A nanobody and its variants against a bacterial BrnT family toxin

The starting design was a 116-residue nanobody that sat across a strand and a helix of its target, a bacterial toxin of the BrnT family.

Target sequence: MEIEWDNAKRTTTLEQRGLDFADVALIDWDVALTIEDSRNSYGETRFVTLAPIHNRLCVIAWCYRGDNLRVISLRKANKREQLLYGKS

Starting nanobody: EVQLVESGGGLVQPGRSLTLSCAASGFLVSYQVLGWYRQAPGKQRELVAAIAGSDTIYADSVKGRFTISRDNAKNSIYLQMNSLRPEDTALYYCAALYVVRDELYWGQGTQVTVSS

The two are predicted to dock like this:
């Protein structure tokens, strides 16, 4: 499975948050928690994944594009998400 | 109103098994991140196991002995605890992160005591 993204959004996220969409490739999916985003109304199923990247819990919004994983957004986990996962 | 109600705790001998249940109301467990947590006297609350969709994670101290599961029809999650040890003695909590609302909910807990 290849990972893809919008290049402008990758640049913005890196500049504003210090997080790189390309680092989604580093996720160990055996320790990831993924849910389907129930707010998705039509056309595209979206997922939210909690997983560590570089030893920091992150939240990734993504969808399938064919056999590819398309990264939509990447942020640090908030306090509640960290508590539930048991890591920061 | 969101509620989480734990049950199934009790006094058991070392080496025995228990199953904890957590019944949810006010949301569907199939769409959230849920978990079991425990707090022993004088210690911080710690993650035991979490489930989201078909994904599960476990604390190292319980891997191979405990299994988290979800029953969407009963809107419940479970913790199967095998090969119980005295150090598993704790108050066990169910928790849910309602991701869309960014809200974390806790049950009141069920006591598990492992002693001869």
């Amino acid at each position: 499975m290849e990972i893809e993204w919008d290049n402008a959004k990758r640049t913005t996220t890196l500049e504003q948050r210090g997080l790189d969409f390309a680092d989604v490739a580093l996720i160990d999916w055996d320790v990831a928690l993924t849910i389907e985003d129930s707010r998705n109304s039509y056309g595209e199923t979206r997922f939210v994944t909690l997983a560590p990247i570089h030893n920091r819990l992150c939240v990734i919004a993504w969808c399938y594009r064919g056999d590819n994983l398309r990264v939509i957004s990447l942020r640090k986990a908030n306090k509640r998400e960290q508590l539930l996962y048991g890591k920061s | 109103e969101v509620q989480l109600v734990e049950s199934g705790g009790g006094l058991v001998q070392p080496g025995r098994s228990l199953t904890l249940s957590c019944a949810a109301s006010g949301f569907l467990v199939s769409y959230q991140v849920l978990g079991w947590y425990r707090q022993a006297p004088g210690k911080q609350r710690e993650l035991v196991a979490a489930i989201a969709g078909s994904d599960t994670i476990y604390a190292d101290s319980v891997k191979g002995r405990f299994t988290i599961s979800r029953d969407n029809a009963k809107n419940s999650i479970y913790l199967q605890m095998n090969s119980l040890r005295p150090e598993d003695t704790a108050l066990y909590y169910c928790a849910a992160l309602y991701v869309v609302r960014d809200e974390l909910y806790w049950g009141q807990g069920t006591q598990v005591t492992v002693s001869s």

Residues are numbered sequentially along each chain, not by an antibody scheme. In the binder's CDR2 loop, A52, D55 and I57 gathered around L33 on the target strand. Binder V33, Y37, L97 and L104 surrounded L84 on the target helix, while D102 in CDR3 paired with target R80. All structures and binding effects described here were computed, and none was tested experimentally.

The first design modified the binder through I57M, and predicted affinity fell sharply. Isoleucine had rested against target V31, L33 and Y85, whereas the methionine variant could not be placed reliably. Both side chains are hydrophobic, so that property alone was apparently not enough here.

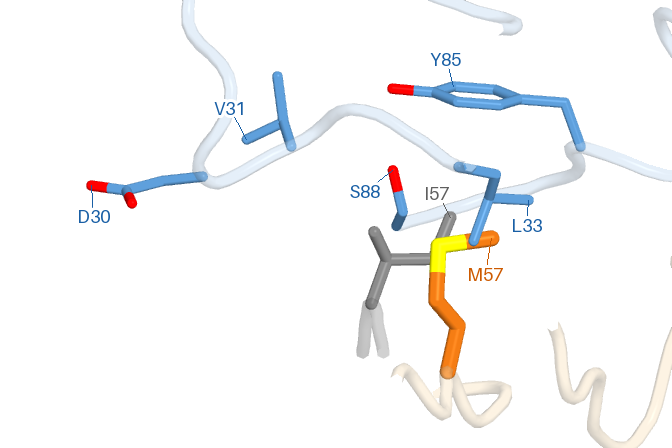
I57M near target V31, L33 and Y85, with the old side chain gray, the new one orange and target residues blue. These views use one predicted model apiece and draw its polar contacts as dashes; the description keeps to bonds found in a majority of the models.

Next to the best design so far, still the starting one, the L104I variant was predicted to bind worse. Leucine had lain against R80, L83 and L84 of the target helix, and with isoleucine the binding arrangement became uncertain. Moving the branch closer to the backbone may have spoiled the fit.

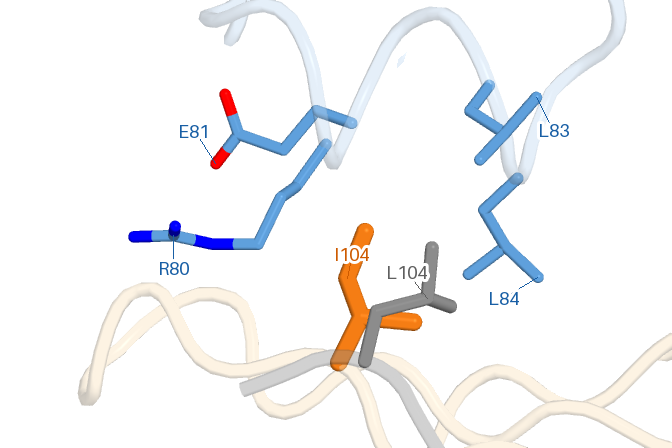
L104I beside target R80, E81, L83 and L84.

When V100E was applied to CDR3, modeled binding went down. Valine had leaned on target R39. Glutamate might have paired with that arginine, but no dependable pose emerged, and the nearby acidic target residues D37 and E81 may have disfavored another negative charge.

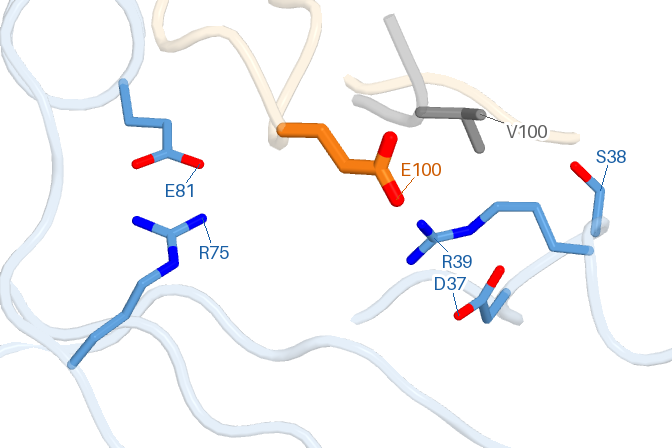
V100E laid onto the earlier design's pose, with target D37, R39, R75 and E81.

Introducing V100P brought a large decline in predicted binding. The valine that had met target R39 was gone, and the variant had no clear position on the toxin. Proline restricts the backbone and lacks an amide hydrogen, either of which could have distorted CDR3.

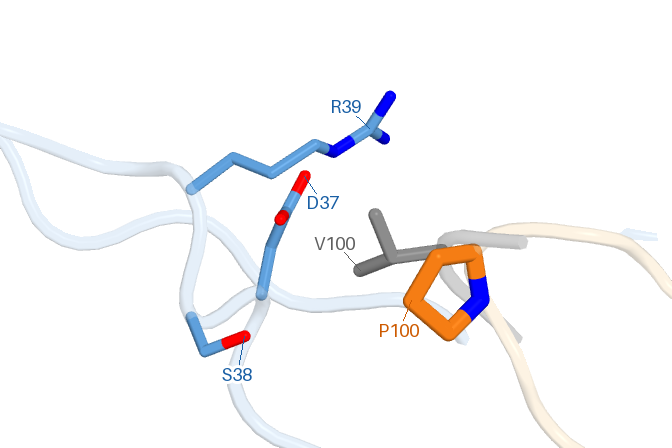
V100P laid onto the earlier design's pose, with target D37, S38 and R39.

The next design changed CDR3 through E103L, and computed affinity dropped steeply. Glutamate had only grazed target R80, and the leucine variant gave no trustworthy complex. So marginal a contact did not explain so large a loss.

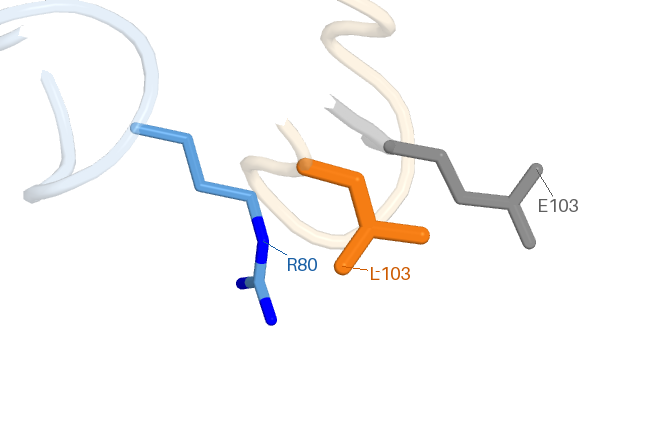
E103L laid onto the earlier design's pose, with target R80.

Compared with the best design so far, the T56P variant was expected to bind less well. This CDR2 threonine had hardly reached target D30, yet with proline the binder's placement was unresolved. A backbone constraint may have disturbed its neighbors D55 and I57, which both contacted the target.

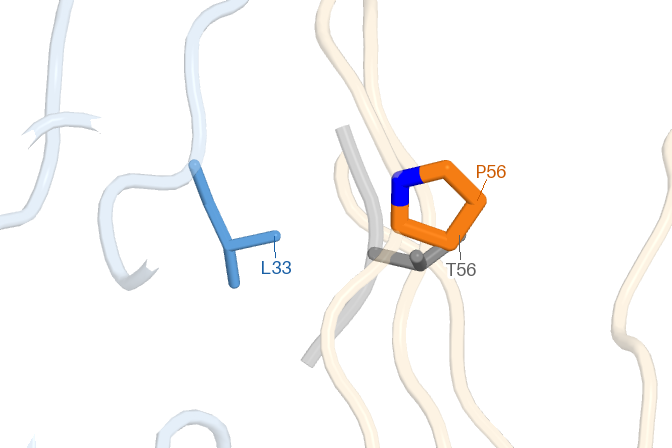
T56P near target L33.

With D102W applied, predicted binding went far down. Aspartate had made a hydrogen bond to target N78 and a salt bridge to R80 at the start of the helix. The variant found no convincing pose, plausibly because a bulky, neutral ring could not replace that charged pairing.

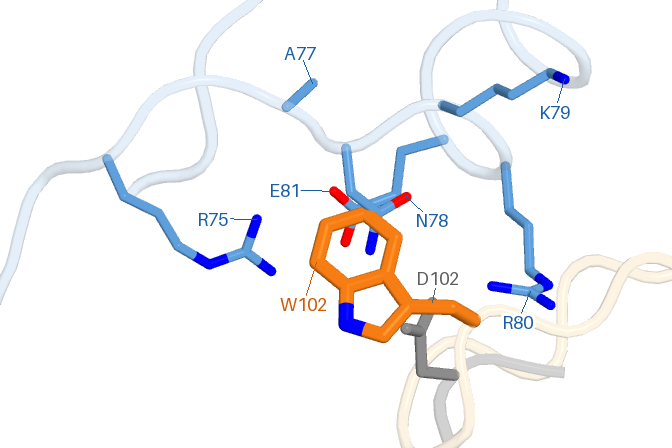
D102W laid onto the earlier design's pose, with target N78, R80 and E81.

Introducing Y98D in CDR3 gave an improvement in predicted binding. Neither tyrosine nor aspartate held a steady contact with the target in these models, so the contacts did not account for the gain. The mutation was carried forward.

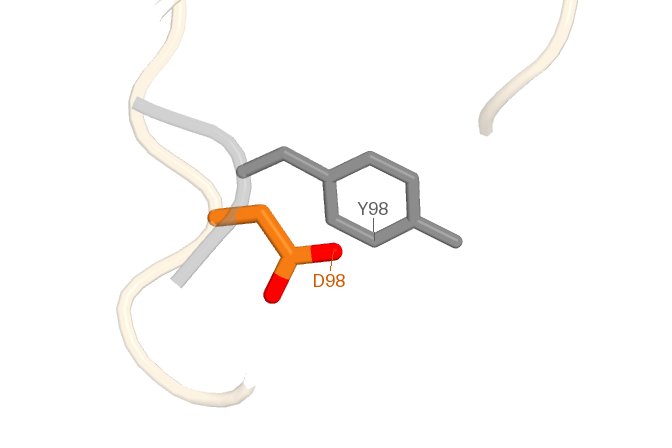
Y98D, with no target residue close enough to be drawn.

The binder carrying D98 was then modified through D102W, and its modeled affinity fell sharply. In this background D102 lay near the like charge of target E81, but still bonded to N78 and R80. Tryptophan again left the complex ill defined, suggesting that those bonds mattered more than any repulsion relieved.

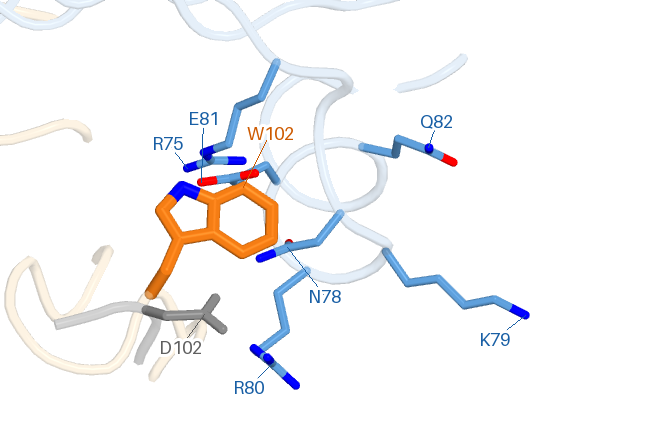
D102W laid onto the earlier design's pose, with target N78, R80, E81 and Q82.

Next to the best design so far, the A52K variant was predicted to bind far worse. Alanine had sat against target L33, and the lysine variant could not be positioned with confidence. A long, charged side chain probably suited neither the available space nor the nonpolar partner.

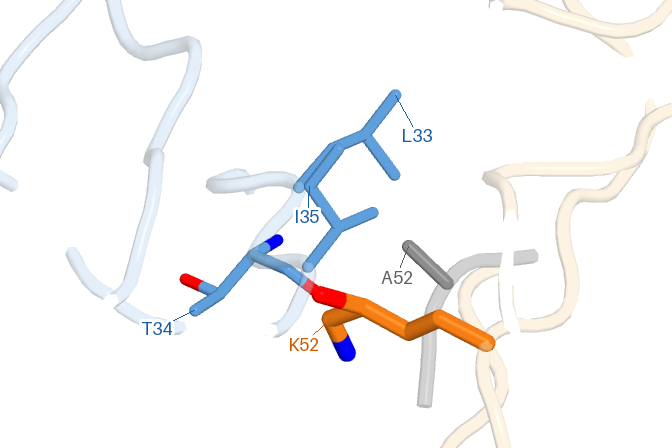
A52K beside target L33, T34 and I35.

When I57R was applied, computed binding went up. Arginine gave up isoleucine's contact with target V31 but kept those with L33 and Y85, adding hydrogen bonds to the Y85 side chain and the backbone of Y85 and K87. Its hydrocarbon stem apparently preserved the packing while its guanidinium tip reached polar groups, something neither isoleucine nor methionine could offer. Elsewhere, binder Y31 gained contact with target E36, and framework Y37 met target L83 and hydrogen-bonded to its backbone. I57R was retained alongside Y98D.

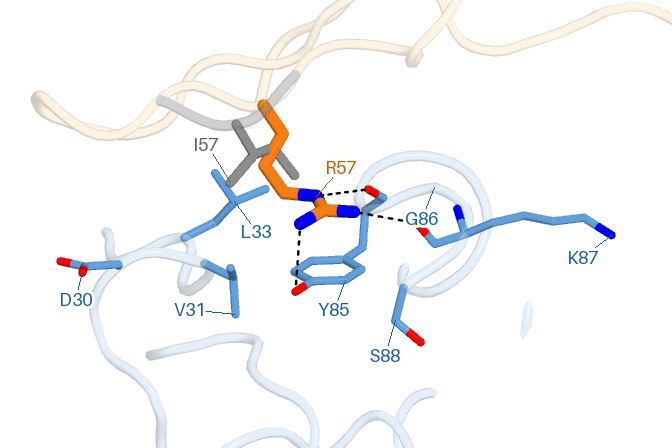
I57R among target V31, L33, Y85 and K87.

Introducing D55W produced a steep decline in expected binding. Aspartate had nestled against target A32 and L33 and hydrogen-bonded to the backbone of T34. No reliable arrangement was found with tryptophan, which was probably too large and lacked an oxygen to accept such a bond in its side chain.

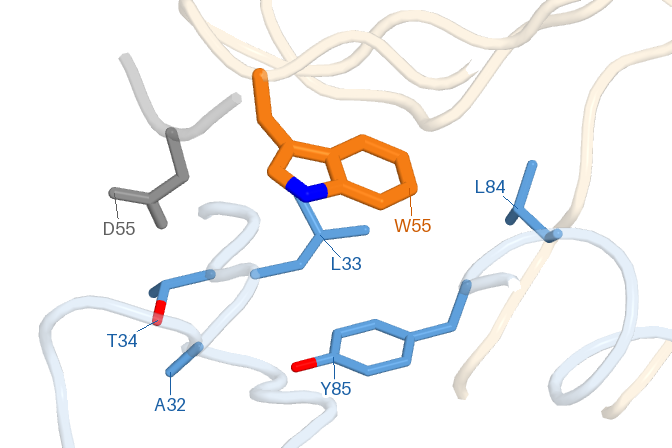
D55W beside target A32, L33 and T34.

The binder was next altered through R57G, and predicted affinity fell a long way. Glycine removed the side chain that had packed against target L33 and Y85 and bonded to Y85 and K87. The pose became doubtful, consistent with R57 serving as an anchor.

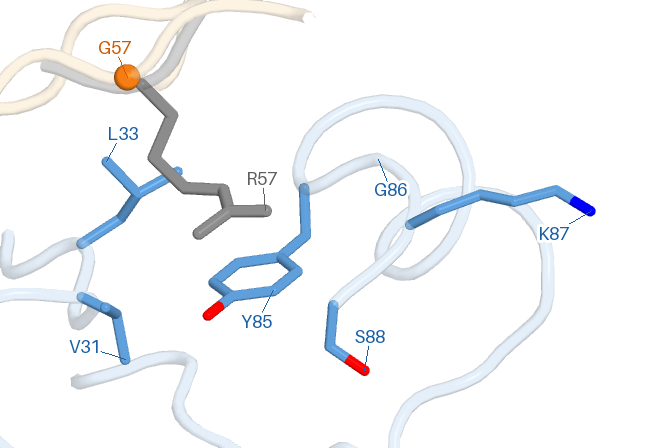
R57G laid onto the earlier design's pose, with target L33, Y85 and K87.

Against the best design so far, the Q32M variant bound better in the prediction. This CDR1 glutamine had only brushed target I35, and methionine touched I35 and R39 just as lightly. The larger changes lay nearby: binder D98 formed a salt bridge with target R39, binder Y31 shifted its packing from target E36 and S38 to R39, and binder V100 lost its contact with R39. The benefit may therefore have come indirectly, from rearrangement around that arginine. Q32M joined the retained mutations.

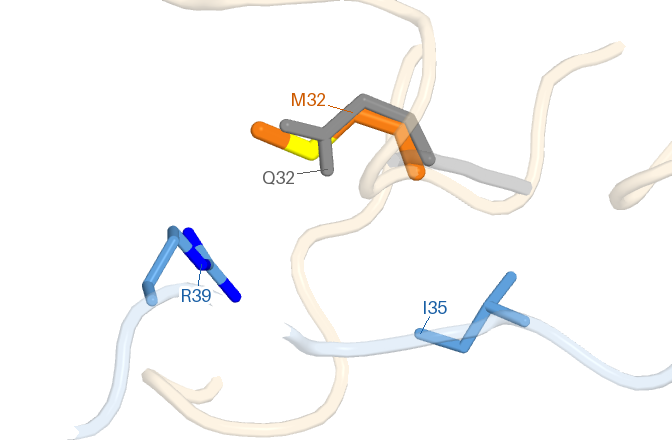
Q32M near target I35 and R39.

Once G53L was applied to CDR2, modeled binding went down sharply. Glycine had scarcely met target T34, whereas leucine made a backbone-to-backbone hydrogen bond with it and lay against target F47. Binder Y37 and A52 also gained contacts, with target L84 and T34 respectively, but binder V99 lost its packing on target I35 and E81. The added bulk may have shifted the binder at the expense of CDR3, so that the new contacts brought no net benefit.

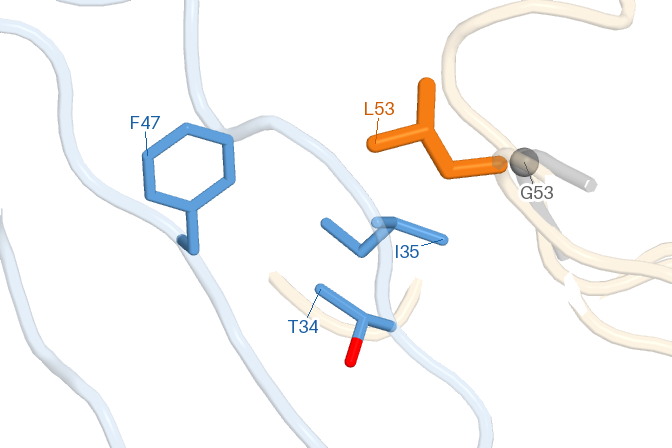
G53L beside target T34, I35 and F47.

Introducing V100L gave essentially no shift in predicted binding. Valine by now rested on target D37, and leucine did the same, although neighboring V99 lost contact with target V48, L50 and E81. The position seemed to tolerate another aliphatic residue, but the mutation was not kept.

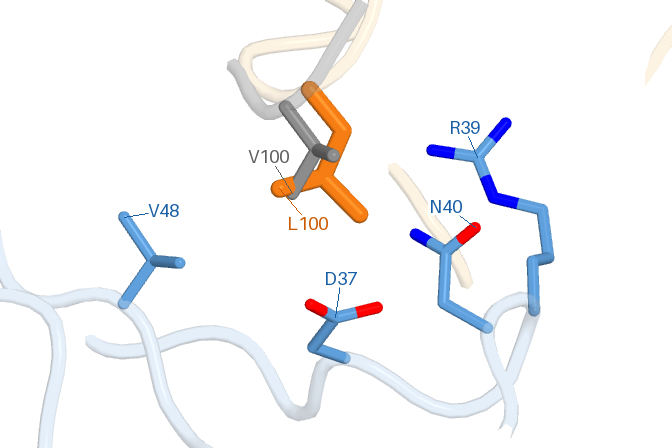
V100L near target D37, R39, N40 and V48.

CDR1 was modified through Y31R, and computed affinity fell. Tyrosine had hydrogen-bonded to target S38 and lain against R39. Arginine lost both interactions and placed a positive charge near R39, which probably repelled it. Binder V100 regained contact with R39, while V99 lost target L50 and E81.

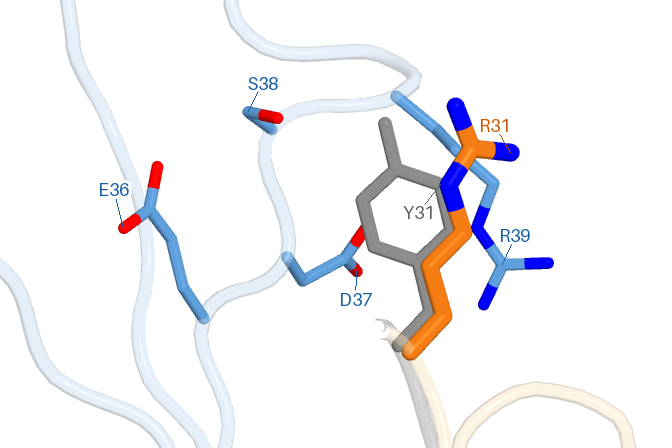
Y31R beside target E36, D37, S38 and R39.

The best design overall was Q32M/I57R/Y98D, which had a confidently modeled interface and was predicted to bind far better than the starting nanobody.

Final nanobody: EVQLVESGGGLVQPGRSLTLSCAASGFLVSYMVLGWYRQAPGKQRELVAAIAGSDTRYADSVKGRFTISRDNAKNSIYLQMNSLRPEDTALYYCAALDVVRDELYWGQGTQVTVSS

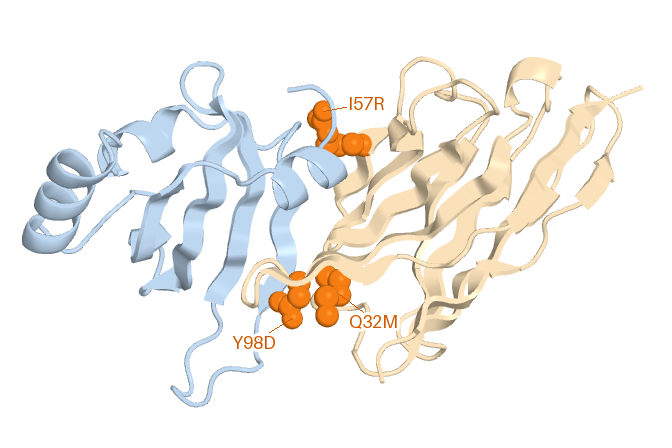
The whole final complex, with the target pale blue, the binder pale orange and the side chains changed by Q32M/I57R/Y98D as orange spheres.

The predictions favored a binder that covered the target's nonpolar strand and helix surfaces and secured them with polar bonds. Around target L33, this meant a small A52, a glycine at 53, an aspartate at 55 to meet the backbone, and an arginine at 57 that could both pack and reach target Y85 and K87. Along the helix, binder V33, Y37, L97 and L104 supplied packing, and the carboxylate of D102 held target N78 and R80. Binder V99 covered target I35, V48 and L50. Near target R39, the preferred binder residues were tyrosine at 31, methionine at 32 and aspartate at 98, with valine or leucine at 100.

The models disfavored large side chains at binder positions 52, 53, 55 and 102, proline at 56 or 100, methionine or glycine at 57, arginine at 31 and glutamate at 100. Leucine at 103 was costly despite that position's slight contact, and even the exchange of leucine for isoleucine at 104 lowered predicted binding.